# Replacements in a minibinder against a Microbacterium DNA modification methylase

The surface that the binder covered on this Microbacterium DNA modification methylase was a patchwork of loops, short strands and a small helical turn. Acidic side chains lay beside leucine and proline residues and exposed stretches of backbone. Every structure described here, and every gain, loss or tie, was computed rather than measured.

Target sequence, possibly a single domain of the enzyme: MLAAGALGTAVLLGASGCALISTQATTIQYSPSDGITVSAESGPVQIRNVLIVANEDGSAGNLLGAFVNSTDDNHTVSMEFGEPGSGISETVRVPANTVISLGVDGEEPILLEGIEMLPGSDVPASFQSGDGETILTDVPVLDGEQDYLAPFVPES

Starting binder, 90 residues: QNYKKKVEDYYKNGGDFEKLKEFMFDFAEKEGLPEFKEKFEKNFGMGPNYMLQKFKHFLKRFYEKYPDDKDFDEKFRKEMKELIRKMMAR

Computed backbone of the complex, before any changes:
């Protein structure tokens, strides 16, 4: 019964460390903190870390993001970029229990053209999957000045 | 009120993000937006780089538009405050 007092002190110190462990598992290829997360109301596919890396004149951009399908059903995410009615439409198929991370592990980013995507601006966009709502949000547009974004600047 | 000089110094020095942050935080504090720094540091699991790139491109475009405007500081104050307020509303 010899060490009861010392053990109480050690327990208090251990509790403070656990809050730091909850950091996200970020891939080395690009930082998820640079993109946006779409409201879960958009549907069963969770959409995270969405951003566009554009060329200097904003004529082309590469869409990055993570699409997480934790359901047992295949789903497709429907997206539109730019002003409503005059934007460009894209889709991403996300099989059951699968994560699609554009720009990572051999997944090509989605090339966007035909809308203005000046670096430092926002592009209005919509996202929807399954029976979810169509969610309107702004997608950040970045240049490739950071080394981890430079590989995603479109060729033209 | 020496915003023209500060923008010129930043523009000529090649866009160091640490200096940009210092400029943004000092501006916000002096111009009555004291919550900006805390909000910047806490909101951005979505990206300090996203914010920094917006301000970097704002400074570049603003300087290119108004390089010799005698009302530079007043226009800069107005537009920079608007940008910061819009960012804080996200």
């Amino acid at each position: 019964m010899l060490a009861a007092g010392a053990l109480g002190t050690a327990v208090l110190l251990g509790a403070s460390g656990c809050a730091l462990i909850s950091t996200q598992a970020t891939t080395i290829q690009y930082s998820p903190s640079d993109g946006i997360t779409v409201s879960a109301e958009s549907g069963p596919v969770q959409i995270r870390n969405v951003l566009i890396v554009a060329n200097e004149d904003g004529s082309a951009g590469n869409l990055l993001g993570a699409f997480v399908n934790s359901t047992d059903d295949n789903h497709t995410v429907s997206m539109e970029f730019g002003e409503p009615g005059s934007g460009i439409s894209e889709t991403v198929r996300v099989p059951a229990n699968t994560v699609i991370s554009l720009g990572v592990d051999g997944e090509e980013p989605i090339l966007l053209e035909g809308i203005e995507m000046l670096p430092g601006s926002d592009v209005p966009a919509s996202f929807q999957s399954g029976d979810g709502e169509t969610i309107l949000t702004d997608v950040p547009v970045l240049d490739g000045e950071q080394d981890y974004l430079a590989p995603f600047v479109p060729e033209s | 009120q020496n915003y023209k000089k500060k923008v010129e110094d930043y523009y000529k020095n090649g866009g160091d993000f640490e200096k940009l942050k210092e400029f943004m935080f000092d501006f916000a504090e002096k111009e009555g937006l004291p919550e900006f720094k805390e909000k910047f540091e806490k909101n951005f699991g979505m990206g300090p780089n996203y914010m920094l790139q917006k301000f970097k491109h704002f400074l570049k475009r603003f300087y290119e538009k108004y390089p010799d405007d005698k009302d530079f500081d007043e226009k800069f104050r107005k537009e920079m405050k608007e940008l910061i307020r819009k960012m804080m509303a996200r």

The binder initially met the target mainly through helix 4, with Phe17 in helix 2 and the terminal Arg90 also in contact. Each variant was built on and compared with the baseline, the best design up to that point.

## p.Met46Trp

With p.Met46Trp, interaction with the target was predicted to be essentially unaffected. The binder's loop methionine had only grazed target Ser33 and Gly35. Tryptophan rested against target Ile36, but binder Gly47 lost its backbone hydrogen bond to target Ser33, so gain and loss may have cancelled. The baseline stayed.

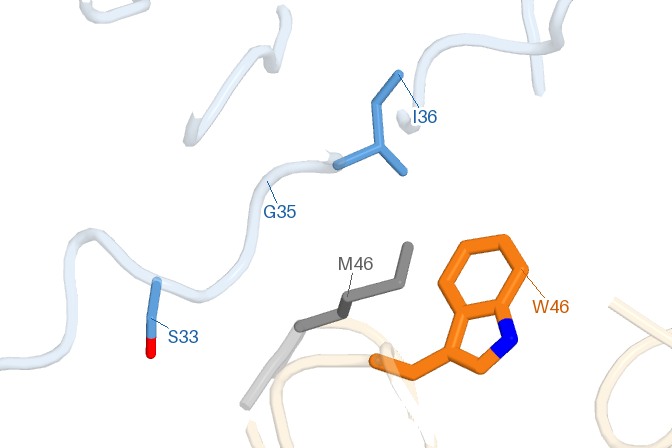
The p.Met46Trp site, with the old side chain gray, the new one orange, and target Ser33, Gly35 and Ile36 blue. Throughout, dashed lines are the polar contacts of just the one model drawn; the text follows the consensus of the predictions, so the two can differ.

## p.Phe17Glu, p.Tyr50Glu and p.Lys56Pro

This variant, compared with the baseline, was predicted to reduce affinity sharply, and no reliable complex emerged. Binder Phe17 had touched target Gln146, while in helix 4 Tyr50 had hydrogen-bonded to target Asp122 and Lys56 had formed salt bridges with target Asp143 and Glu145. Added negative charge near an acidic surface and a helix-breaking proline were both plausible causes.

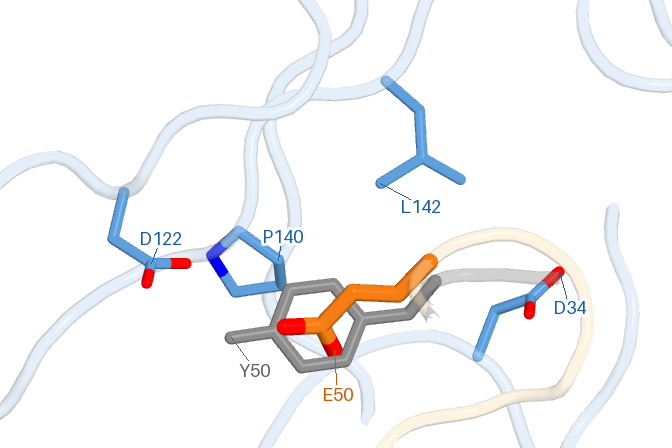
Close-up of p.Tyr50Glu with target Asp34, Asp122, Pro140 and Leu142.

## p.Phe17Gln, p.Phe44Ser and p.Gln53His

These replacements left the binder's predicted hold far looser, with no trustworthy placement. Binder Gln53, in helix 4, had lain against target Leu142 and hydrogen-bonded to Asp143 and Gln146, a pattern that a rigid histidine ring might not reproduce. The loop residue Phe44 had no lasting target contact, although removing either phenylalanine could have disturbed the binder's fold.

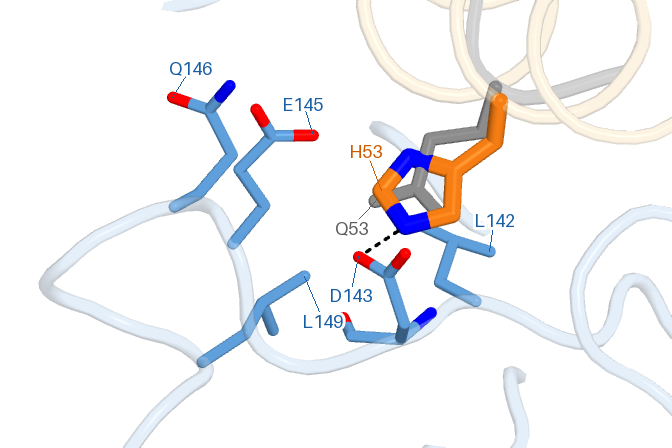
Close-up of p.Gln53His with target Leu142, Asp143 and Gln146.

## p.Asn49Leu

Predicted binding improved after p.Asn49Leu. In helix 4, the asparagine had hydrogen-bonded to target Asp34 and Tyr148. Leucine gave up those bonds, stayed against target Asp34 and Gln146, and also reached Leu142. Covering that nonpolar side chain was probably worth more than the polar bonds, for which water competes. This variant became the baseline.

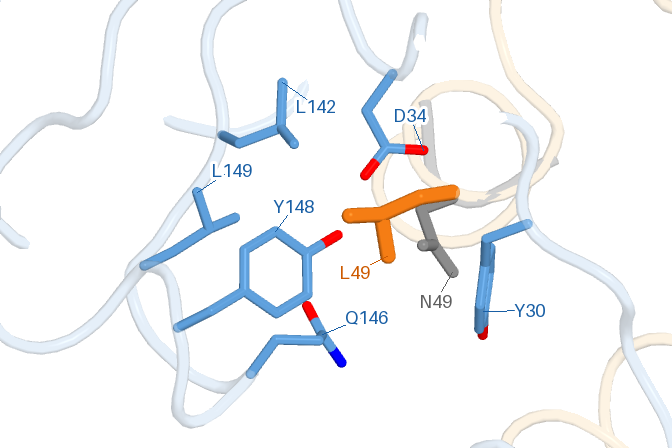
Close-up of p.Asn49Leu, the old binder laid onto the new pose, with target Asp34, Leu142, Gln146 and Tyr148.

## p.Gln53Asn

According to the structural model, p.Gln53Asn decreased binding. Asparagine, shorter by a methylene group, still touched target Leu142 and hydrogen-bonded to Asp143. The bonds to target Gln146 and the Asp143 backbone disappeared, however, and the binder shifted. In this setting the shorter reach seemed costly, and Gln53 was retained.

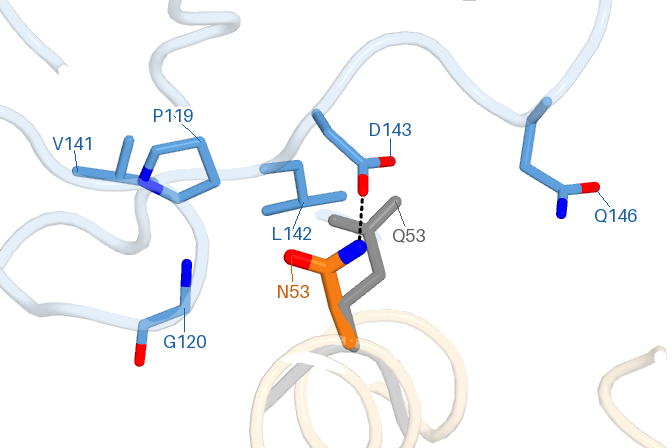
Close-up of p.Gln53Asn with target Leu142, Asp143 and Gln146.

## p.Gln1Ser and p.Tyr50Gln

After these replacements, the binder showed a predicted gain in affinity. Neither residue at its position 1 engaged the target steadily. At position 50, glutamine kept tyrosine's contact with target Pro140 but hydrogen-bonded to the Asp34 backbone instead of Asp122. The binder moved, its Lys54 settling against target Gly120 and its Gln53 easing away from Asp143 while remaining hydrogen-bonded. Position 50 was the likelier contributor, but neither replacement was tested alone. Both entered the baseline.

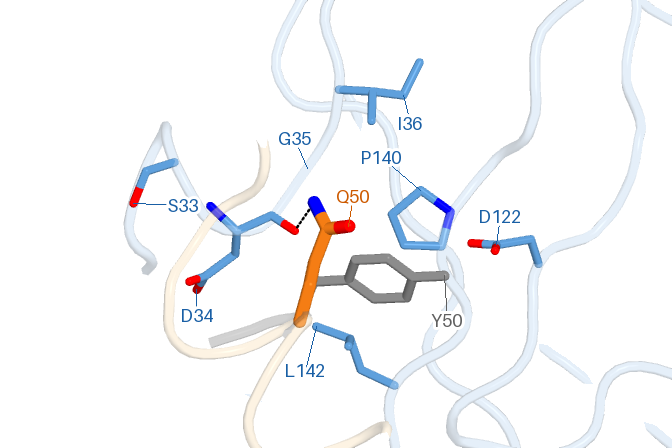
Close-up of p.Tyr50Gln with target Asp34, Asp122 and Pro140.

## p.Leu49Thr and p.Gln53Arg

With this pair, interaction was predicted to be strongly disfavoured, and the binder could not be placed with confidence. Binder Leu49 and Gln53 had both touched target Leu142. Threonine offered less nonpolar surface, and arginine may have been too bulky despite the attractive charge of nearby target Asp143.

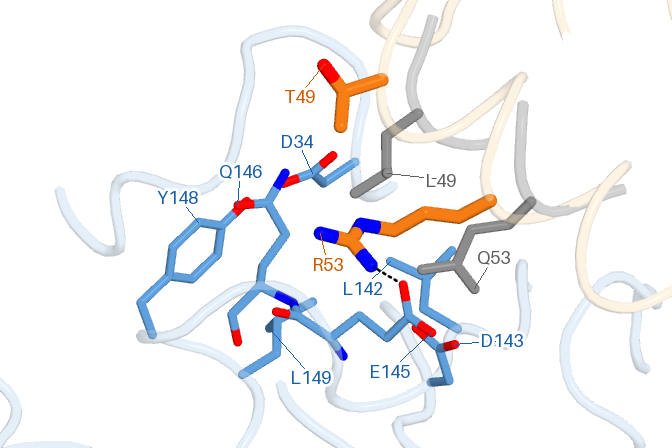
Close-up of p.Gln53Arg and p.Leu49Thr with target Asp34, Leu142, Asp143 and Gln146.

## p.Leu49Tyr, p.Gln50Arg and p.Lys54Gly

This combination was predicted to reduce affinity greatly relative to the baseline, and its pose was uncertain. Larger side chains replaced the binder residues that had fitted against target Leu142 and Pro140. Glycine removed the helix 4 lysine that had paired with target Asp122 and bonded to the Gly120 backbone. Crowding, lost charge or a floppier helix could each have contributed.

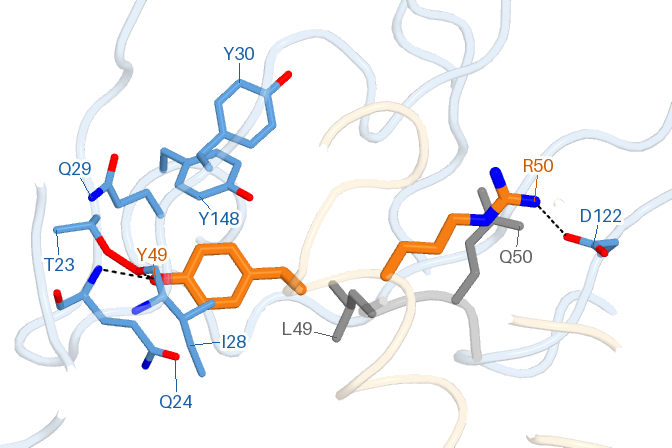
Close-up of p.Leu49Tyr and p.Gln50Arg with target residues including Tyr30, Asp122 and Tyr148.

## p.Leu49Ala

The replacement p.Leu49Ala left the modelled hold much looser. Alanine still touched target Gln146 but no longer reached Asp34 or Leu142. As the binder shifted, its Phe17 met target Glu145 and its His57 lost packing against Asp143. This single replacement supported the inference that position 49 needed enough nonpolar bulk to reach target Leu142. Leucine stayed.

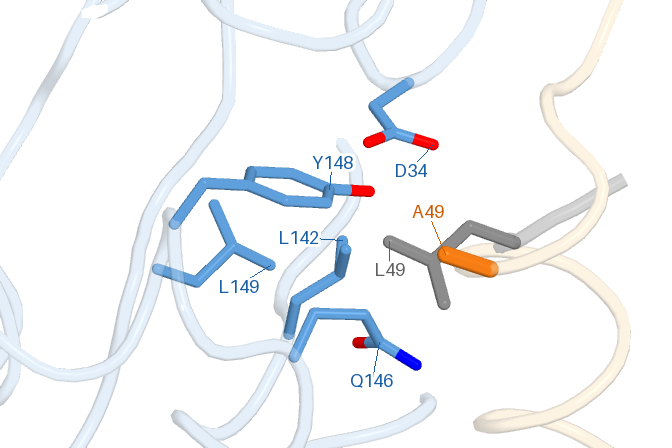
Close-up of p.Leu49Ala with target Asp34, Leu142 and Gln146.

## p.Gln53Glu and p.Arg61Asn

Predicted binding deteriorated severely after these replacements, leaving no dependable pose. Glutamate resembles glutamine in shape, but cannot donate hydrogen bonds when charged and would be expected to repel target Asp143. Binder Arg61, farther along helix 4, had bonded to the target's Pro119 backbone, which asparagine may have been too short to reach.

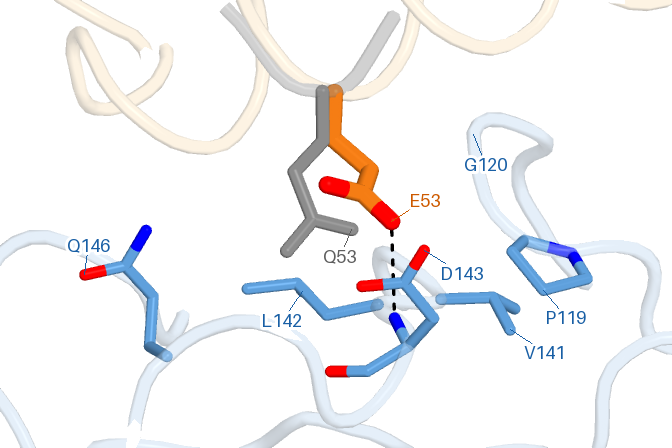
Close-up of p.Gln53Glu with target Pro119, Leu142, Asp143 and Gln146.

## p.Leu49Ile, p.Gln53Asn and p.Lys56Arg

According to the model, these replacements greatly decreased binding. Binder Ile49, branching closer to the backbone than leucine, kept target Asp34 and Gln146 but missed Leu142. Binder Asn53 still touched Leu142, yet bonded to the target's Val141 backbone instead of Asp143 and Gln146. Binder Arg56 kept the salt bridge to target Asp143 but merely leaned on Glu145. Each conservative change thus lost something, and their shares could not be separated.

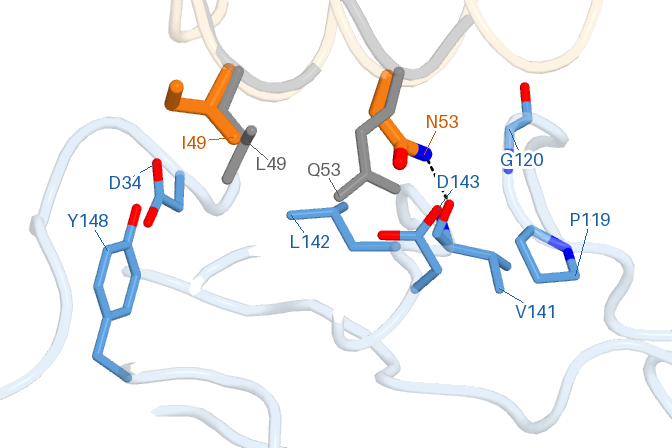
Close-up of p.Gln53Asn and p.Leu49Ile with target Asp34, Val141, Leu142 and Asp143.

## p.Gln53Glu and p.Lys60Arg

After this pair, the binder showed a large predicted loss in affinity and no convincing docked position. Binder Lys60, in helix 4, had formed a salt bridge with target Glu56, and arginine preserved its charge. Suspicion therefore fell again on placing glutamate beside target Asp143, although that replacement was not isolated.

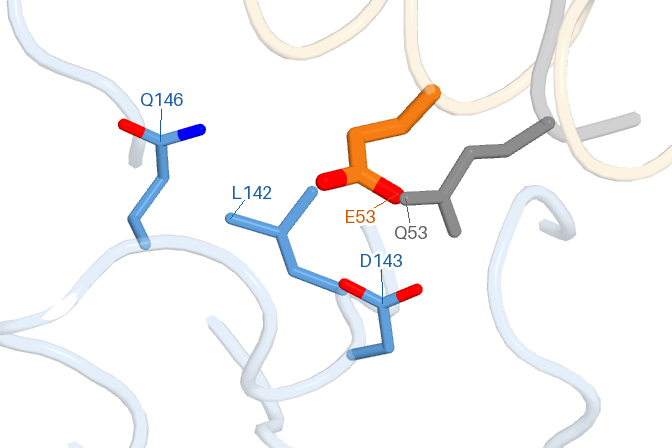
Close-up of p.Gln53Glu with target Leu142, Asp143 and Gln146.

## p.Gln53Asn, p.Phe55Met and p.His57Tyr

With these helix 4 replacements, interaction was predicted to be favoured. Binder Asn53 kept target Leu142 and the bond to the Asp143 backbone, while position 55 remained without steady target contact. Like histidine, binder Tyr57 lay against target Pro119 and Asp143 and hydrogen-bonded to the latter, though it no longer touched Gly120. Binder Phe17 gained packing and a backbone hydrogen bond with target Glu145. Since Asn53 alone had been unfavourable, its new neighbours apparently compensated for it or changed its fit. All three joined the baseline.

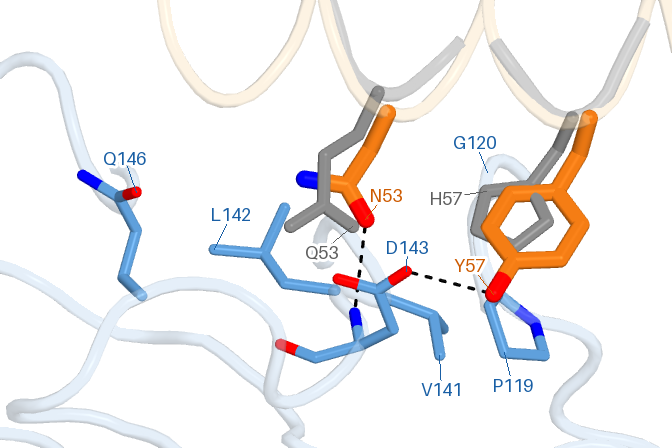
Close-up of p.Gln53Asn and p.His57Tyr with target Pro119, Gly120, Leu142 and Asp143.

## p.Tyr57His

Compared with the new baseline, p.Tyr57His was predicted to reduce affinity. Histidine contacted the same target residues, Pro119 and Asp143, but the binder shifted. Its Phe17 lost the bond to target Glu145, and its Gln50 lost a bond to the target backbone, by then at Ser33. The reversal showed that tyrosine mattered in this background, perhaps because its larger ring seated the binder better. Tyr57 stayed.

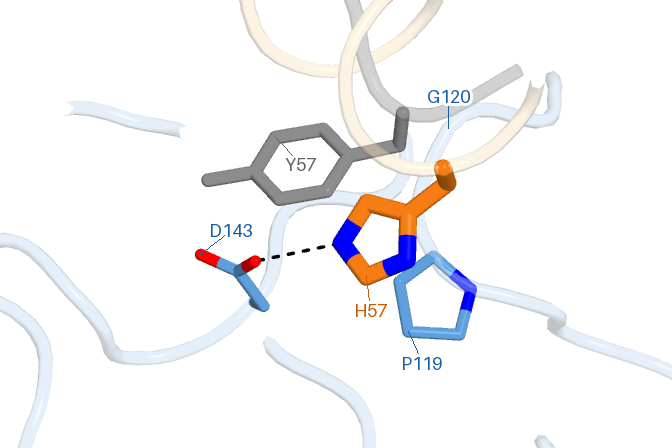
Close-up of p.Tyr57His, the old binder laid onto the new pose, with target Pro119, Gly120 and Asp143.

## p.Gly47Ser

The replacement p.Gly47Ser left the predicted hold looser. The binder's loop glycine had brushed target Ser33, and serine only brushed Asp34. The bonds from binder Phe17 to target Glu145 and from binder Gln50 to target Ser33 both vanished. Glycine may have allowed a loop shape that serine resisted, and it was kept.

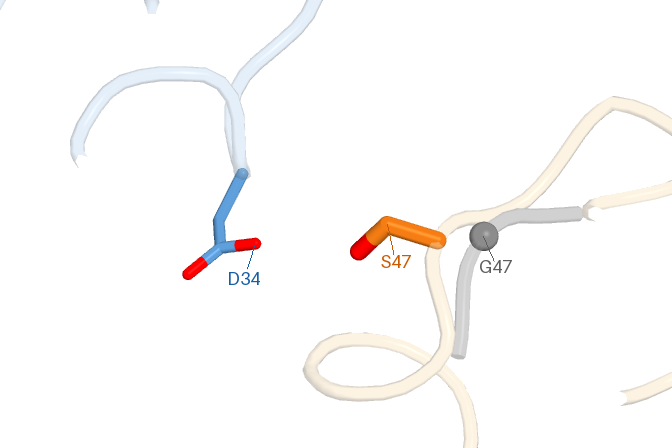
Close-up of p.Gly47Ser, the old binder laid onto the new pose, with target Asp34.

## p.Glu8Asp and p.Leu83Phe

Predicted binding deteriorated after these replacements in binder helices 1 and 5. Neither position engaged the target steadily before or after, yet binder Gln50 lost its bond to target Ser33. Direct contacts did not explain the result, and the baseline stood.

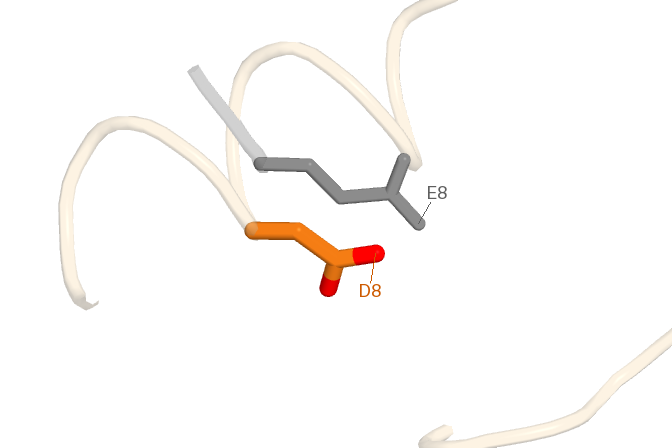
Close-up of p.Glu8Asp, with no target residue near enough to be drawn.

## p.Leu33Phe and p.Gly47Ser

According to the model, these loop replacements decreased binding substantially. Binder position 33 had no steady target contact with either side chain. Binder Ser47 skimmed target Ser33 and Asp34, and the bond from binder Gln50 to target Ser33 was again absent. The loss exceeded that with serine alone, suggesting an indirect cost of phenylalanine that the contacts did not reveal.

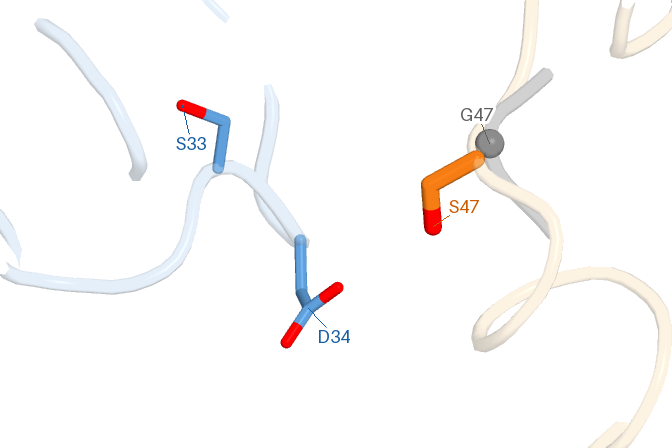
Close-up of p.Gly47Ser with target Ser33 and Asp34.

## p.Phe17Met and p.Lys56Ala

After these replacements, the binder showed a steep predicted loss in affinity, and no pose could be trusted. Binder Phe17 had rested against target Glu145 and Gln146, and binder Lys56 had paired with target Asp143 and Glu145. Losing both the ring and the charge probably undermined the grip on this acidic loop. The baseline was unchanged.

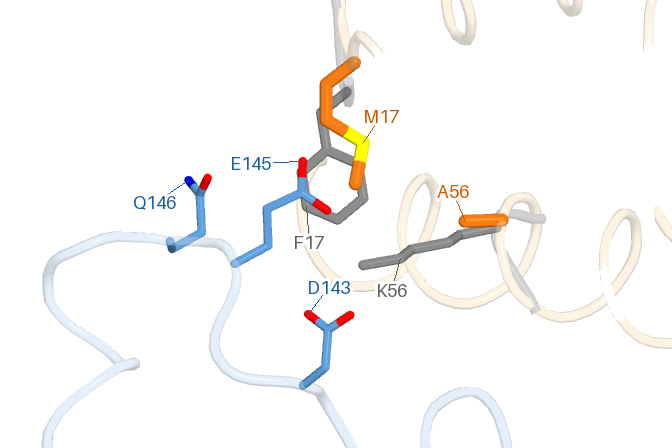
Close-up of p.Phe17Met and p.Lys56Ala, the variant laid onto the earlier design's pose, with target Asp143, Glu145 and Gln146.

## The resulting design

The best design carried p.Gln1Ser, p.Asn49Leu, p.Tyr50Gln, p.Gln53Asn, p.Phe55Met and p.His57Tyr. It was predicted to bind far better than the starting binder, with a confidently modelled interface.

Final sequence: SNYKKKVEDYYKNGGDFEKLKEFMFDFAEKEGLPEFKEKFEKNFGMGPLQMLNKMKYFLKRFYEKYPDDKDFDEKFRKEMKELIRKMMAR

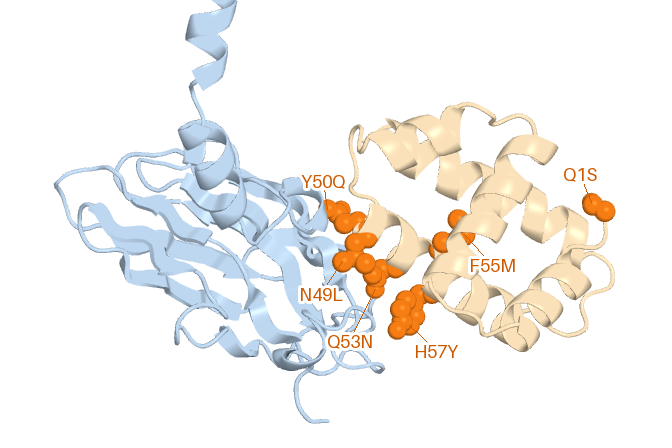
The final complex, with the target pale blue, the binder pale orange and the side chains that differ from the start as orange spheres.

## What the predictions favoured on this target

Binder helix 4 carried most of the interface. The predictions favoured leucine at position 49, reaching target Leu142, and tyrosine at 57, against target Pro119 and Asp143. Neutral amides suited positions 50 and 53, where they bonded to the target backbone, although asparagine at 53 was favoured only alongside Met55 and Tyr57.

Positive side chains surrounded this centre. Binder Lys54 and Arg90 paired with target Asp122, Lys56 with target Asp143 and Glu145, and Lys60 with target Glu56, while binder Arg61 bonded to the target's Pro119 backbone. Binder Phe17 lay against the target's acidic loop. None of these residues was replaced alone, so their individual worth remained uncertain.

In the binder, the predictions argued most directly against alanine at 49, serine in place of Gly47, and a return to histidine at 57. Evidence from combined replacements also discouraged acidic residues at 17, 50 or 53, bulkier side chains at 49 or 53, and removal of Phe17 or the contacting basic residues.